# Reshaping a nanobody against a Penicillium RNase III domain

The starting design is a 125-residue nanobody set against the helices of an RNase III domain-containing protein from Penicillium. All structures here are computed, so every binding effect is a prediction rather than a measurement.

Target: MVRQLSLSSEEEVALAQIAGYRFKNKKLLEIAIQSRGSNFLWQGNERLSVLGQTTLTMCIELIGCATGQYKVEMDASRKELASRERLIQLGRNLGLAKFIRLGNSCPGTVAPGQMLSAVQALIAAIYLDSSMDIQQIMHVLNHMGLISGTYDQVLRYVE

Starting binder: QVQLVESGGGLVQAGGSLRLACIASGRVSNIFLMAWFRQAPGKEREFVAAITWSGGSTYYGESVKGRFTISRDNAKNTVYLQMNRLKPEDTAVYFCAATTNFFVKLRDAESYDFWGQGTQVTVSS

Predicted structure:
Amino acid sequence: MVRQLSLSSEEEVALAQIAGYRFKNKKLLEIAIQSRGSNFLWQGNERLSVLGQTTLTMCIELIGCATGQYKVEMDASRKELASRERLIQLGRNLGLAKFIRLGNSCPGTVAPGQMLSAVQALIAAIYLDSSMDIQQIMHVLNHMGLISGTYDQVLRYVE
Amino acid sequence: QVQLVESGGGLVQAGGSLRLACIASGRVSNIFLMAWFRQAPGKEREFVAAITWSGGSTYYGESVKGRFTISRDNAKNTVYLQMNRLKPEDTAVYFCAATTNFFVKLRDAESYDFWGQGTQVTVSS
Repeated sequence: MVRQLSLSSEEEVALAQIAGYRFKNKKLLEIAIQSRGSNFLWQGNERLSVLGQTTLTMCIELIGCATGQYKVEMDASRKELASRERLIQLGRNLGLAKFIRLGNSCPGTVAPGQMLSAVQALIAAIYLDSSMDIQQIMHVLNHMGLISGTYDQVLRYVE
Repeated sequence: QVQLVESGGGLVQAGGSLRLACIASGRVSNIFLMAWFRQAPGKEREFVAAITWSGGSTYYGESVKGRFTISRDNAKNTVYLQMNRLKPEDTAVYFCAATTNFFVKLRDAESYDFWGQGTQVTVSS
């Protein structure tokens, strides 16, 4: 069974609703949903997933600063909000599994690591597509249920 | 949306041990922290211990460090406070508390939105 690597219009709309964000560059979204080994280049979404983890943790730490947390609470919040297990569960609850391209793997099952990479890669793809707009990515993270803090809290902190 | 019920309080001799339990129910999947606070008559509520719900990291108030141990059993949605080498100054009402807000200060009672009704611990000399 060969999964289609490109996105249909229906899939784009569904992913935009999940993220609360409409991509300007569809190619970034298409890379974000490709697991390692799903295309000729073998990389898939690996590089985006590394960036996505960094982007998520930066946003968590910005909110920690803005809310007056000390280092100990900032460390605890980062570990809990950006944990492997939480990100996998959120990705499954958001219904991302049906969009992830697995190449020739067995139908119907996305491995935990593939789900994690897709969630992280989606965050990075949105961050890049928005021209690294921190307000936009914080809105997206809130919409997806990944964080509860807002950009307005960060603005008040730096004023 | 989160309910907390404490148990395990009672009267114990100085130097003794006691284990408190706090059972969480409702929307427990969103919990960030569970904590124990205590309040002696005429005093302000004091932080005792906290544990992160999924990660299990533990934090202690200075007066109980080394004597008390907080732990969790997420299969039972229960947090425990094992209190060893109890002293008369540990006499208080012990409250279980929880928060679903990931951006709080863990030692501040104001950070916690859900509270149990408390269980009395009395340590006789």

Numbering is sequential along each chain. Residues cited between 60 and 86 are the target's; the rest are the binder's.

In CDR3, Phe103 rests against the target's Ile60, Ile63, Thr67 and Leu81, while Phe102, Val104 and Leu106 make backbone hydrogen bonds with Gln69, Glu73 and Ser77. CDR1's Phe32 and CDR2's Thr52, Ser54 and Gly55 gather around Glu80, and CDR2's Tyr59 touches Val72. Each variant is built from and compared with the reference, the best design so far.

## Variant 1

Q: What happens with aspartate in place of Ser57 and arginine in place of Lys105?

A: The pair is predicted to be helpful and enters the reference. Ser57 had no steady partner, whereas Asp57 forms a salt bridge with Lys79. Lys105 only leaned on Gly68 and Tyr70; arginine's guanidinium offers more donors, and Arg105 hydrogen-bonds to Tyr70 and the Gly68 backbone. These gains plausibly outweigh Thr52's lost bond to Glu80.

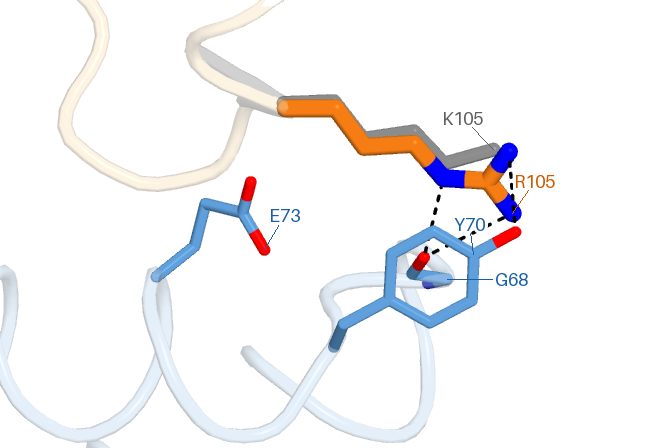
Arginine in place of Lys105 near Gly68, Tyr70 and Glu73, with the old side chain gray, the new orange and target residues blue. The close-ups each come from a single predicted structure, whose polar contacts are dashed; the text goes by what most predictions agree on, which may be fewer bonds.

## Variant 2

Q: How about asparagine in place of Gly55, valine in place of Phe102 and phenylalanine in place of Leu106?

A: This is a better predicted binder and becomes the reference. Val102 keeps the backbone bonds and, like Phe103, now touches Ser77. Phe106 extends from Glu73 to Ala76. Asn55 merely grazes Lys79, and positions 54 and 55 lose backbone bonds to Glu80. Closer CDR3 packing may compensate, though no swap is isolated.

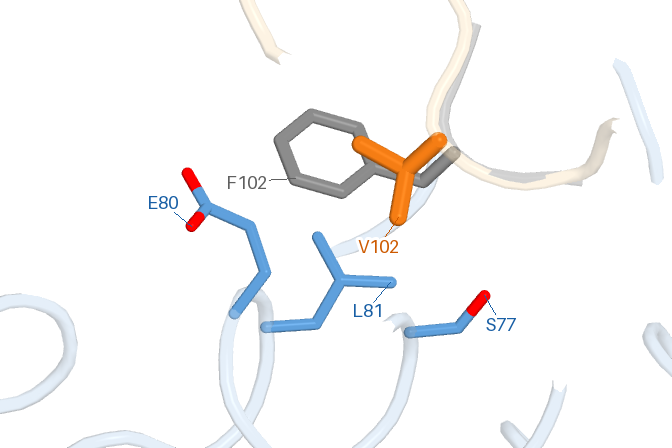
Valine in place of Phe102, beside Ser77, Glu80 and Leu81.

## Variant 3

Q: What follows from glutamine in place of Asn55, proline in place of Asp57 and tryptophan in place of Phe106?

A: The calculation strongly disfavors them and finds no reliable binding arrangement. Proline cannot keep the Lys79 salt bridge and constrains the backbone, which may contribute.

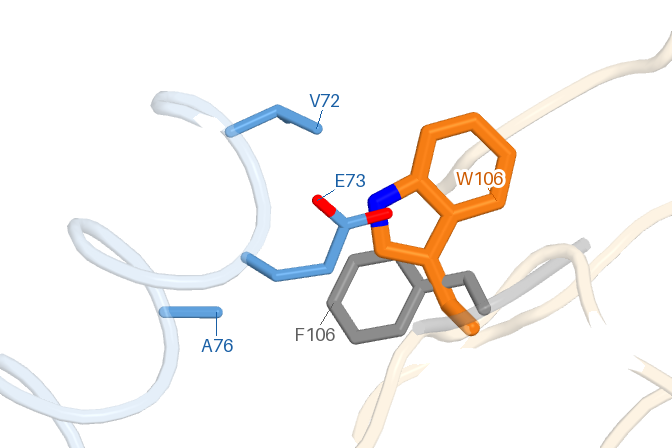
Tryptophan in place of Phe106, laid onto the reference pose near Val72, Glu73 and Ala76.

## Variant 4

Q: And glutamate in place of Asp57, leucine in place of Tyr59 and asparagine in place of Phe103?

A: The predicted effect is strongly negative. Asn103 hydrogen-bonds to Thr67 and Gln69 but abandons Ile60, Ser77 and Leu81; a small polar group probably covers this greasy patch poorly. Glu57 touches Lys79 without a salt bridge, and Val102 loses its backbone bonds.

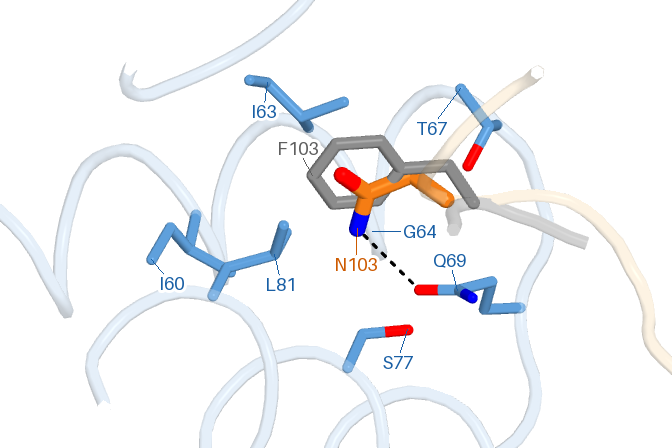
Asparagine in place of Phe103, among Ile60, Ile63, Thr67, Gln69 and Leu81.

## Variant 5

Q: What do leucine in place of Ser54 and tyrosine in place of Phe106 do?

A: The variant is much less likely to bind, by the model, and its placement is uncertain. Leucine lacks a hydroxyl to bond with Glu80, while tyrosine adds one to the ring beside Ala76. Either could matter.

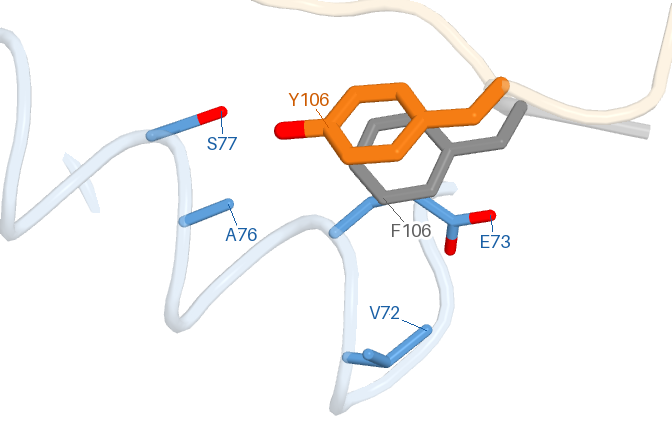
Tyrosine in place of Phe106, near Val72, Glu73, Ala76 and Ser77.

## Variant 6

Q: How does the design fare with glutamate in place of Asp57, phenylalanine in place of Tyr59 and isoleucine in place of Val102?

A: It is a far poorer predicted binder. Glu57 keeps the salt bridge, and Phe59 adds Ala76 as Phe32 releases it. Ile102 keeps its backbone bonds but leaves Glu80. Such small shifts hardly explain the drop.

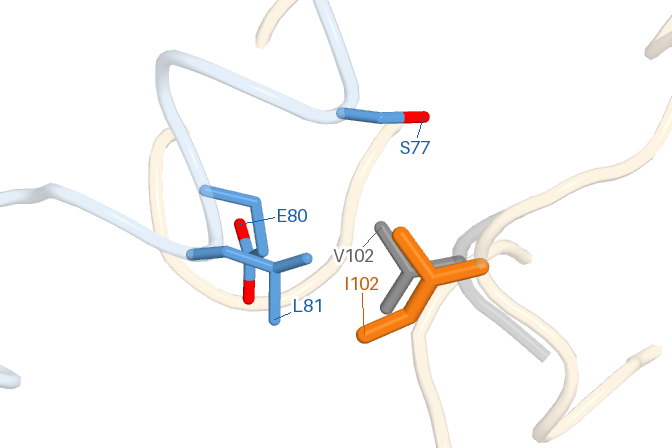
Isoleucine in place of Val102, beside Ser77, Glu80 and Leu81.

## Variant 7

Q: What about histidine in place of Phe32, lysine in place of Ser54 and tryptophan in place of Phe106?

A: Together they are predicted to be very harmful. His32 bonds to Glu80 but leaves Ala76, and Trp106 adds Val72. Despite its complementary charge, Lys54 only brushes Glu80, where serine made a hydrogen bond. That loss, and Arg105's lost bond to Gly68, may contribute.

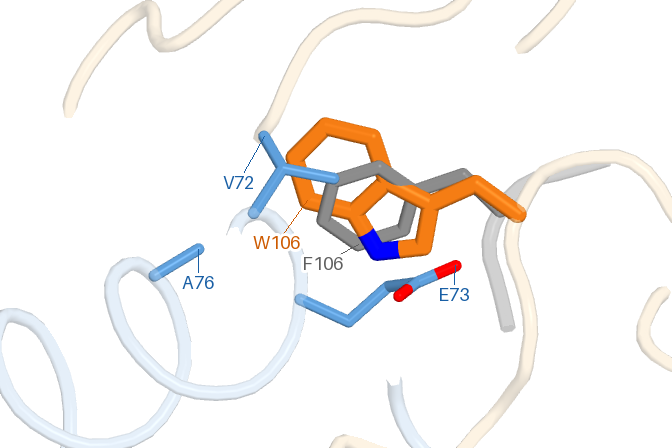
Tryptophan in place of Phe106, near Val72, Glu73 and Ala76.

## Variant 8

Q: What comes of phenylalanine in place of Tyr59 and proline in place of Val102?

A: The calculation disfavors the pair. Pro102 preserves the backbone bonds but packs only against Leu81, and Phe103 leaves Ser77. Phe59 gains Ala76 and CDR2 gains hydrogen bonds, apparently too little to offset looser CDR3 packing.

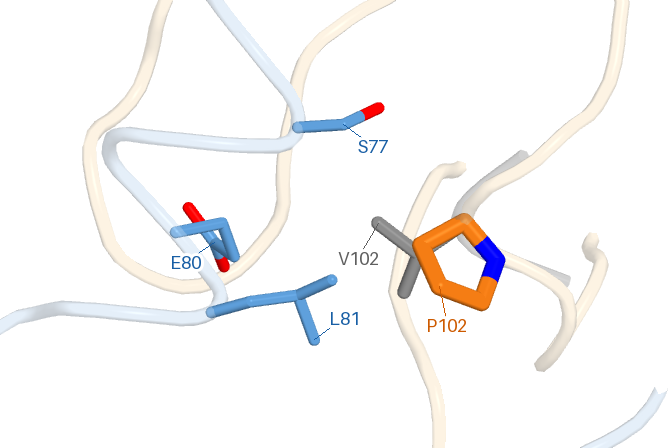
Proline in place of Val102, beside Ser77, Glu80 and Leu81.

## Variant 9

Q: Now, aspartate in place of Ser54, glutamine in place of Asn55 and alanine in place of Phe106?

A: Binding becomes far less likely, by the model, with no dependable complex to inspect. Asp54 might repel Glu80, and alanine removes the ring that covered Glu73 and Ala76.

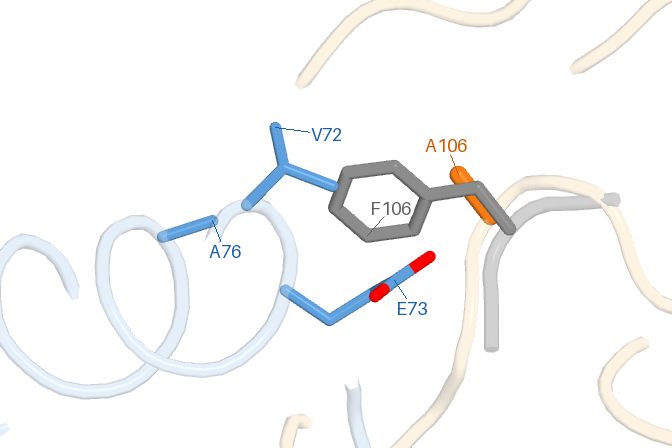
Alanine in place of Phe106, laid onto the reference pose near Val72, Glu73 and Ala76.

## Variant 10

Q: What if phenylalanine goes in place of Val102, lysine in place of Arg105 and leucine in place of Phe106?

A: The predicted effect is negative. Restoring the starting CDR3 costs position 105 its hydrogen bonds, 106 its Ala76 contact, and 102 and 103 their packing against Ser77. Thr52 and Ser54 regain contacts with Glu80, yet the comparison supports Val102, Arg105 and Phe106 as a group.

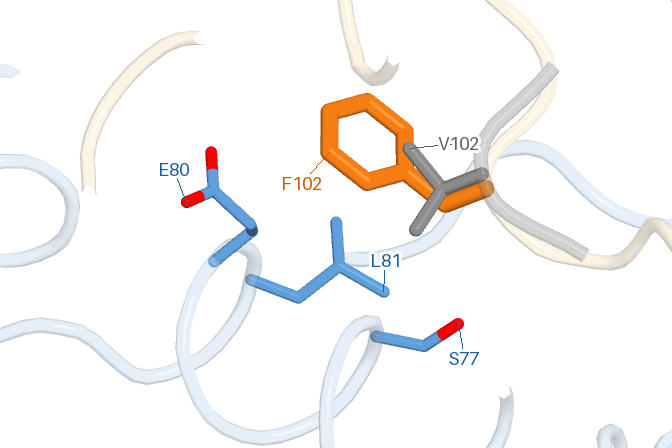
Phenylalanine in place of Val102, beside Ser77, Glu80 and Leu81.

## Variant 11

Q: How do histidine in place of Phe103, serine in place of Arg105 and tyrosine in place of Phe106 perform?

A: They make a much poorer predicted binder, which the model cannot place with confidence. Histidine may be too polar for the Ile60 and Ile63 patch, and serine too short to reproduce arginine's bonds.

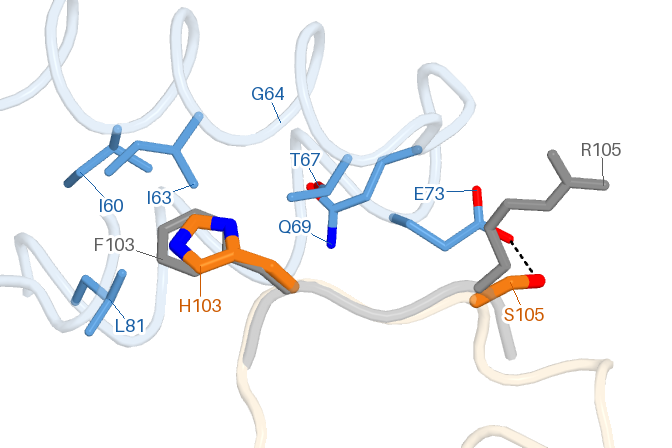
Histidine in place of Phe103 and serine in place of Arg105, near Ile60, Ile63, Gln69 and Glu73.

## Variant 12

Q: What results from valine in place of Phe32 and tyrosine in place of Arg105?

A: This pair is predicted to be very harmful, leaving the pose unresolved. Valine may fall short of Ala76 and Glu80, and tyrosine lacks arginine's charge and multiple donors.

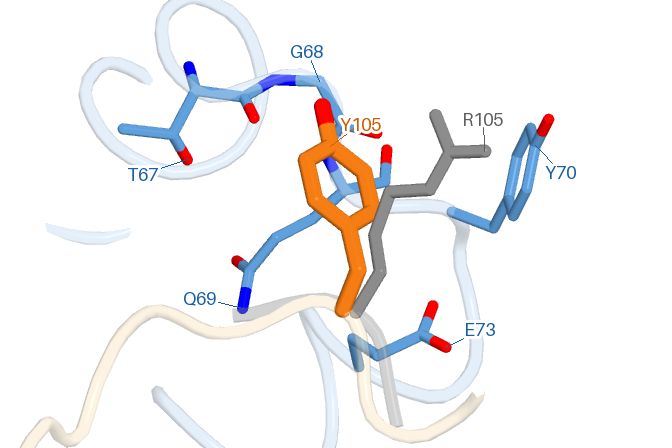
Tyrosine in place of Arg105, laid onto the reference pose near Gly68, Tyr70 and Glu73.

## Variant 13

Q: And valine in place of Phe32, arginine in place of Val102 and tyrosine in place of Phe103?

A: The variant is heavily disfavored by the calculation. Arg102 gains a salt bridge with Glu80 but loses Ser77. Val32 has no lasting contact, and Tyr103 retains only Ile63 and Thr67. The charge pair seemingly cannot replace so much packing.

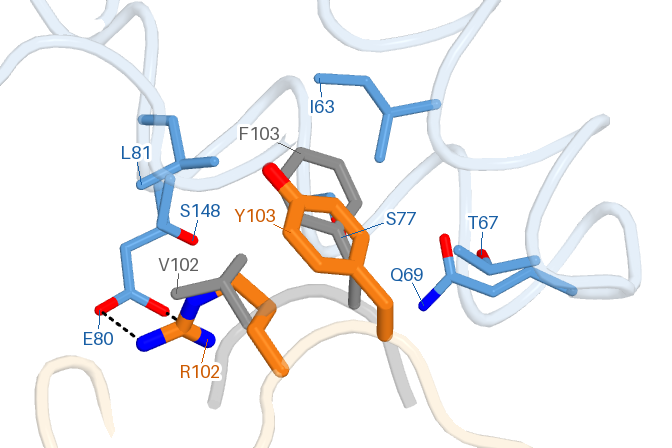
Tyrosine in place of Phe103 and arginine in place of Val102, near Ile63, Thr67, Glu80 and Leu81.

## Variant 14

Q: What about glycine in place of Asp57, threonine in place of Val102 and isoleucine in place of Phe103?

A: The predicted effect is sharply negative. The Lys79 salt bridge disappears, and Thr102 loses its Gln69 backbone bond and packs only against Leu81. Ile103 keeps the hydrophobic partners but misses Thr67 and Ser77, suggesting less reach than the ring.

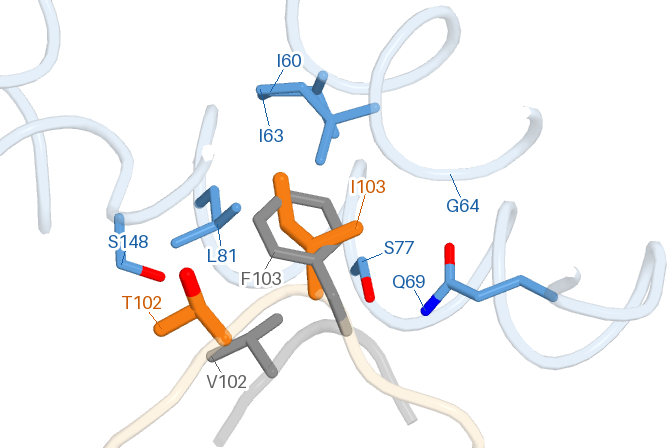
Isoleucine in place of Phe103 and threonine in place of Val102, near Ile60, Ile63, Ser77 and Leu81.

## Variant 15

Q: What happens with lysine in place of Val102, tyrosine in place of Arg105 and glutamine in place of Phe106?

A: The model rates binding much less likely and settles on no convincing orientation. Two nonpolar packing groups turn polar as arginine's bonding group goes, so the cause cannot be singled out.

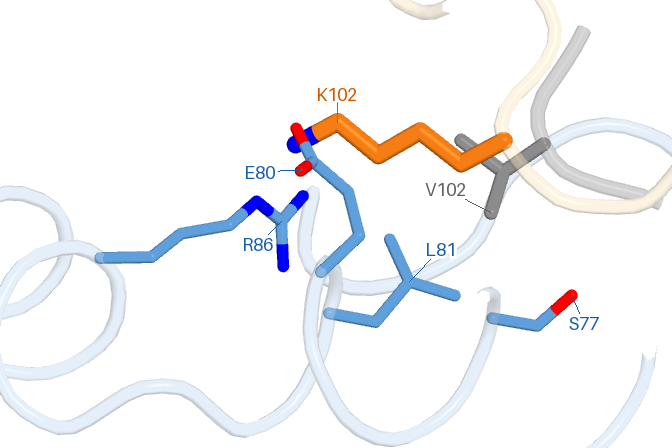
Lysine in place of Val102, laid onto the reference pose near Ser77, Glu80, Leu81 and Arg86.

## Variant 16

Q: How about valine in place of Phe32, lysine in place of Tyr59 and leucine in place of Phe103?

A: The calculation strongly disfavors this set and yields no trustworthy pose. Three aromatic rings vanish, probably thinning the packing against Ala76, Val72 and the Ile63 patch.

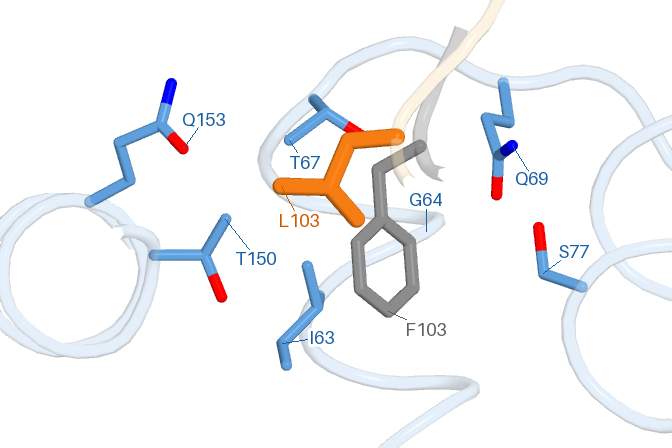
Leucine in place of Phe103, laid onto the reference pose near Ile63, Thr67, Gln69 and Ser77.

## Variant 17

Q: What do tyrosine in place of Phe32, isoleucine in place of Val104 and histidine in place of Ser111 do?

A: They are favored by the calculation and join the reference. Tyr32 stays against Glu80 but leaves Ala76, Ile104 keeps the Gln69 backbone bond, and CDR3 position 111 still has no steady partner. Phe106 gains Val72, but the contacts do not clearly explain the improvement.

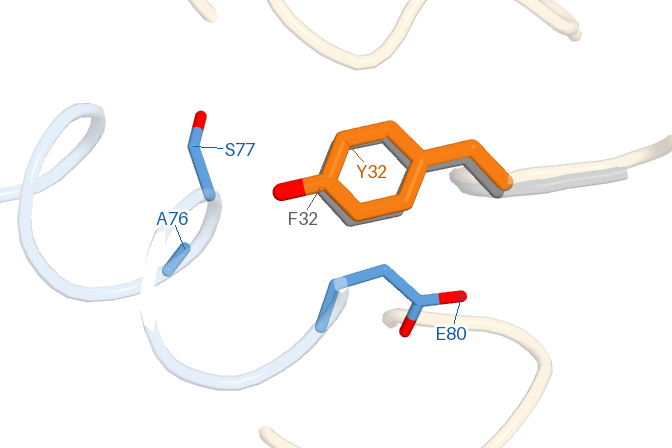
Tyrosine in place of Phe32, near Ala76, Ser77 and Glu80.

## What this target wants

Variant 17, which also carries the swaps of variants 1 and 2, is the best overall: a far better predicted binder than the start, with a confidently modeled interface.

Final binder: QVQLVESGGGLVQAGGSLRLACIASGRVSNIYLMAWFRQAPGKEREFVAAITWSNGDTYYGESVKGRFTISRDNAKNTVYLQMNRLKPEDTAVYFCAATTNVFIRFRDAEHYDFWGQGTQVTVSS

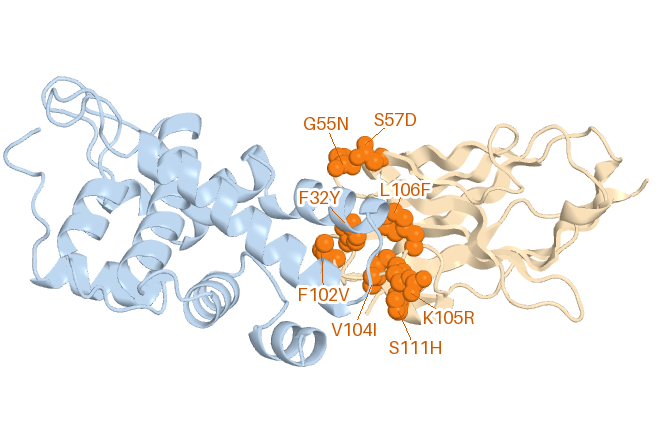
The final complex, with the target pale blue, the binder pale orange and side chains differing from the start as orange spheres.

The predictions favor a CDR3 anchored by backbone bonds to the target's Gln69, Glu73 and Ser77. They prefer compact valine at 102, phenylalanine at 103 over Ile60, Ile63 and Leu81, arginine at 105 bonding to Tyr70, and phenylalanine at 106 against Val72 and Glu73. Around this core, they favor phenylalanine or tyrosine at 32 and serine at 54 facing Glu80, aspartate at 57 opposite Lys79, and tyrosine at 59 on Val72.

They disfavor variants that replace Phe103 or Ser54, shrink the ring at 32, put charge at 102, or remove the acid at 57. Because swaps always came in groups, each single-position preference remains an inference.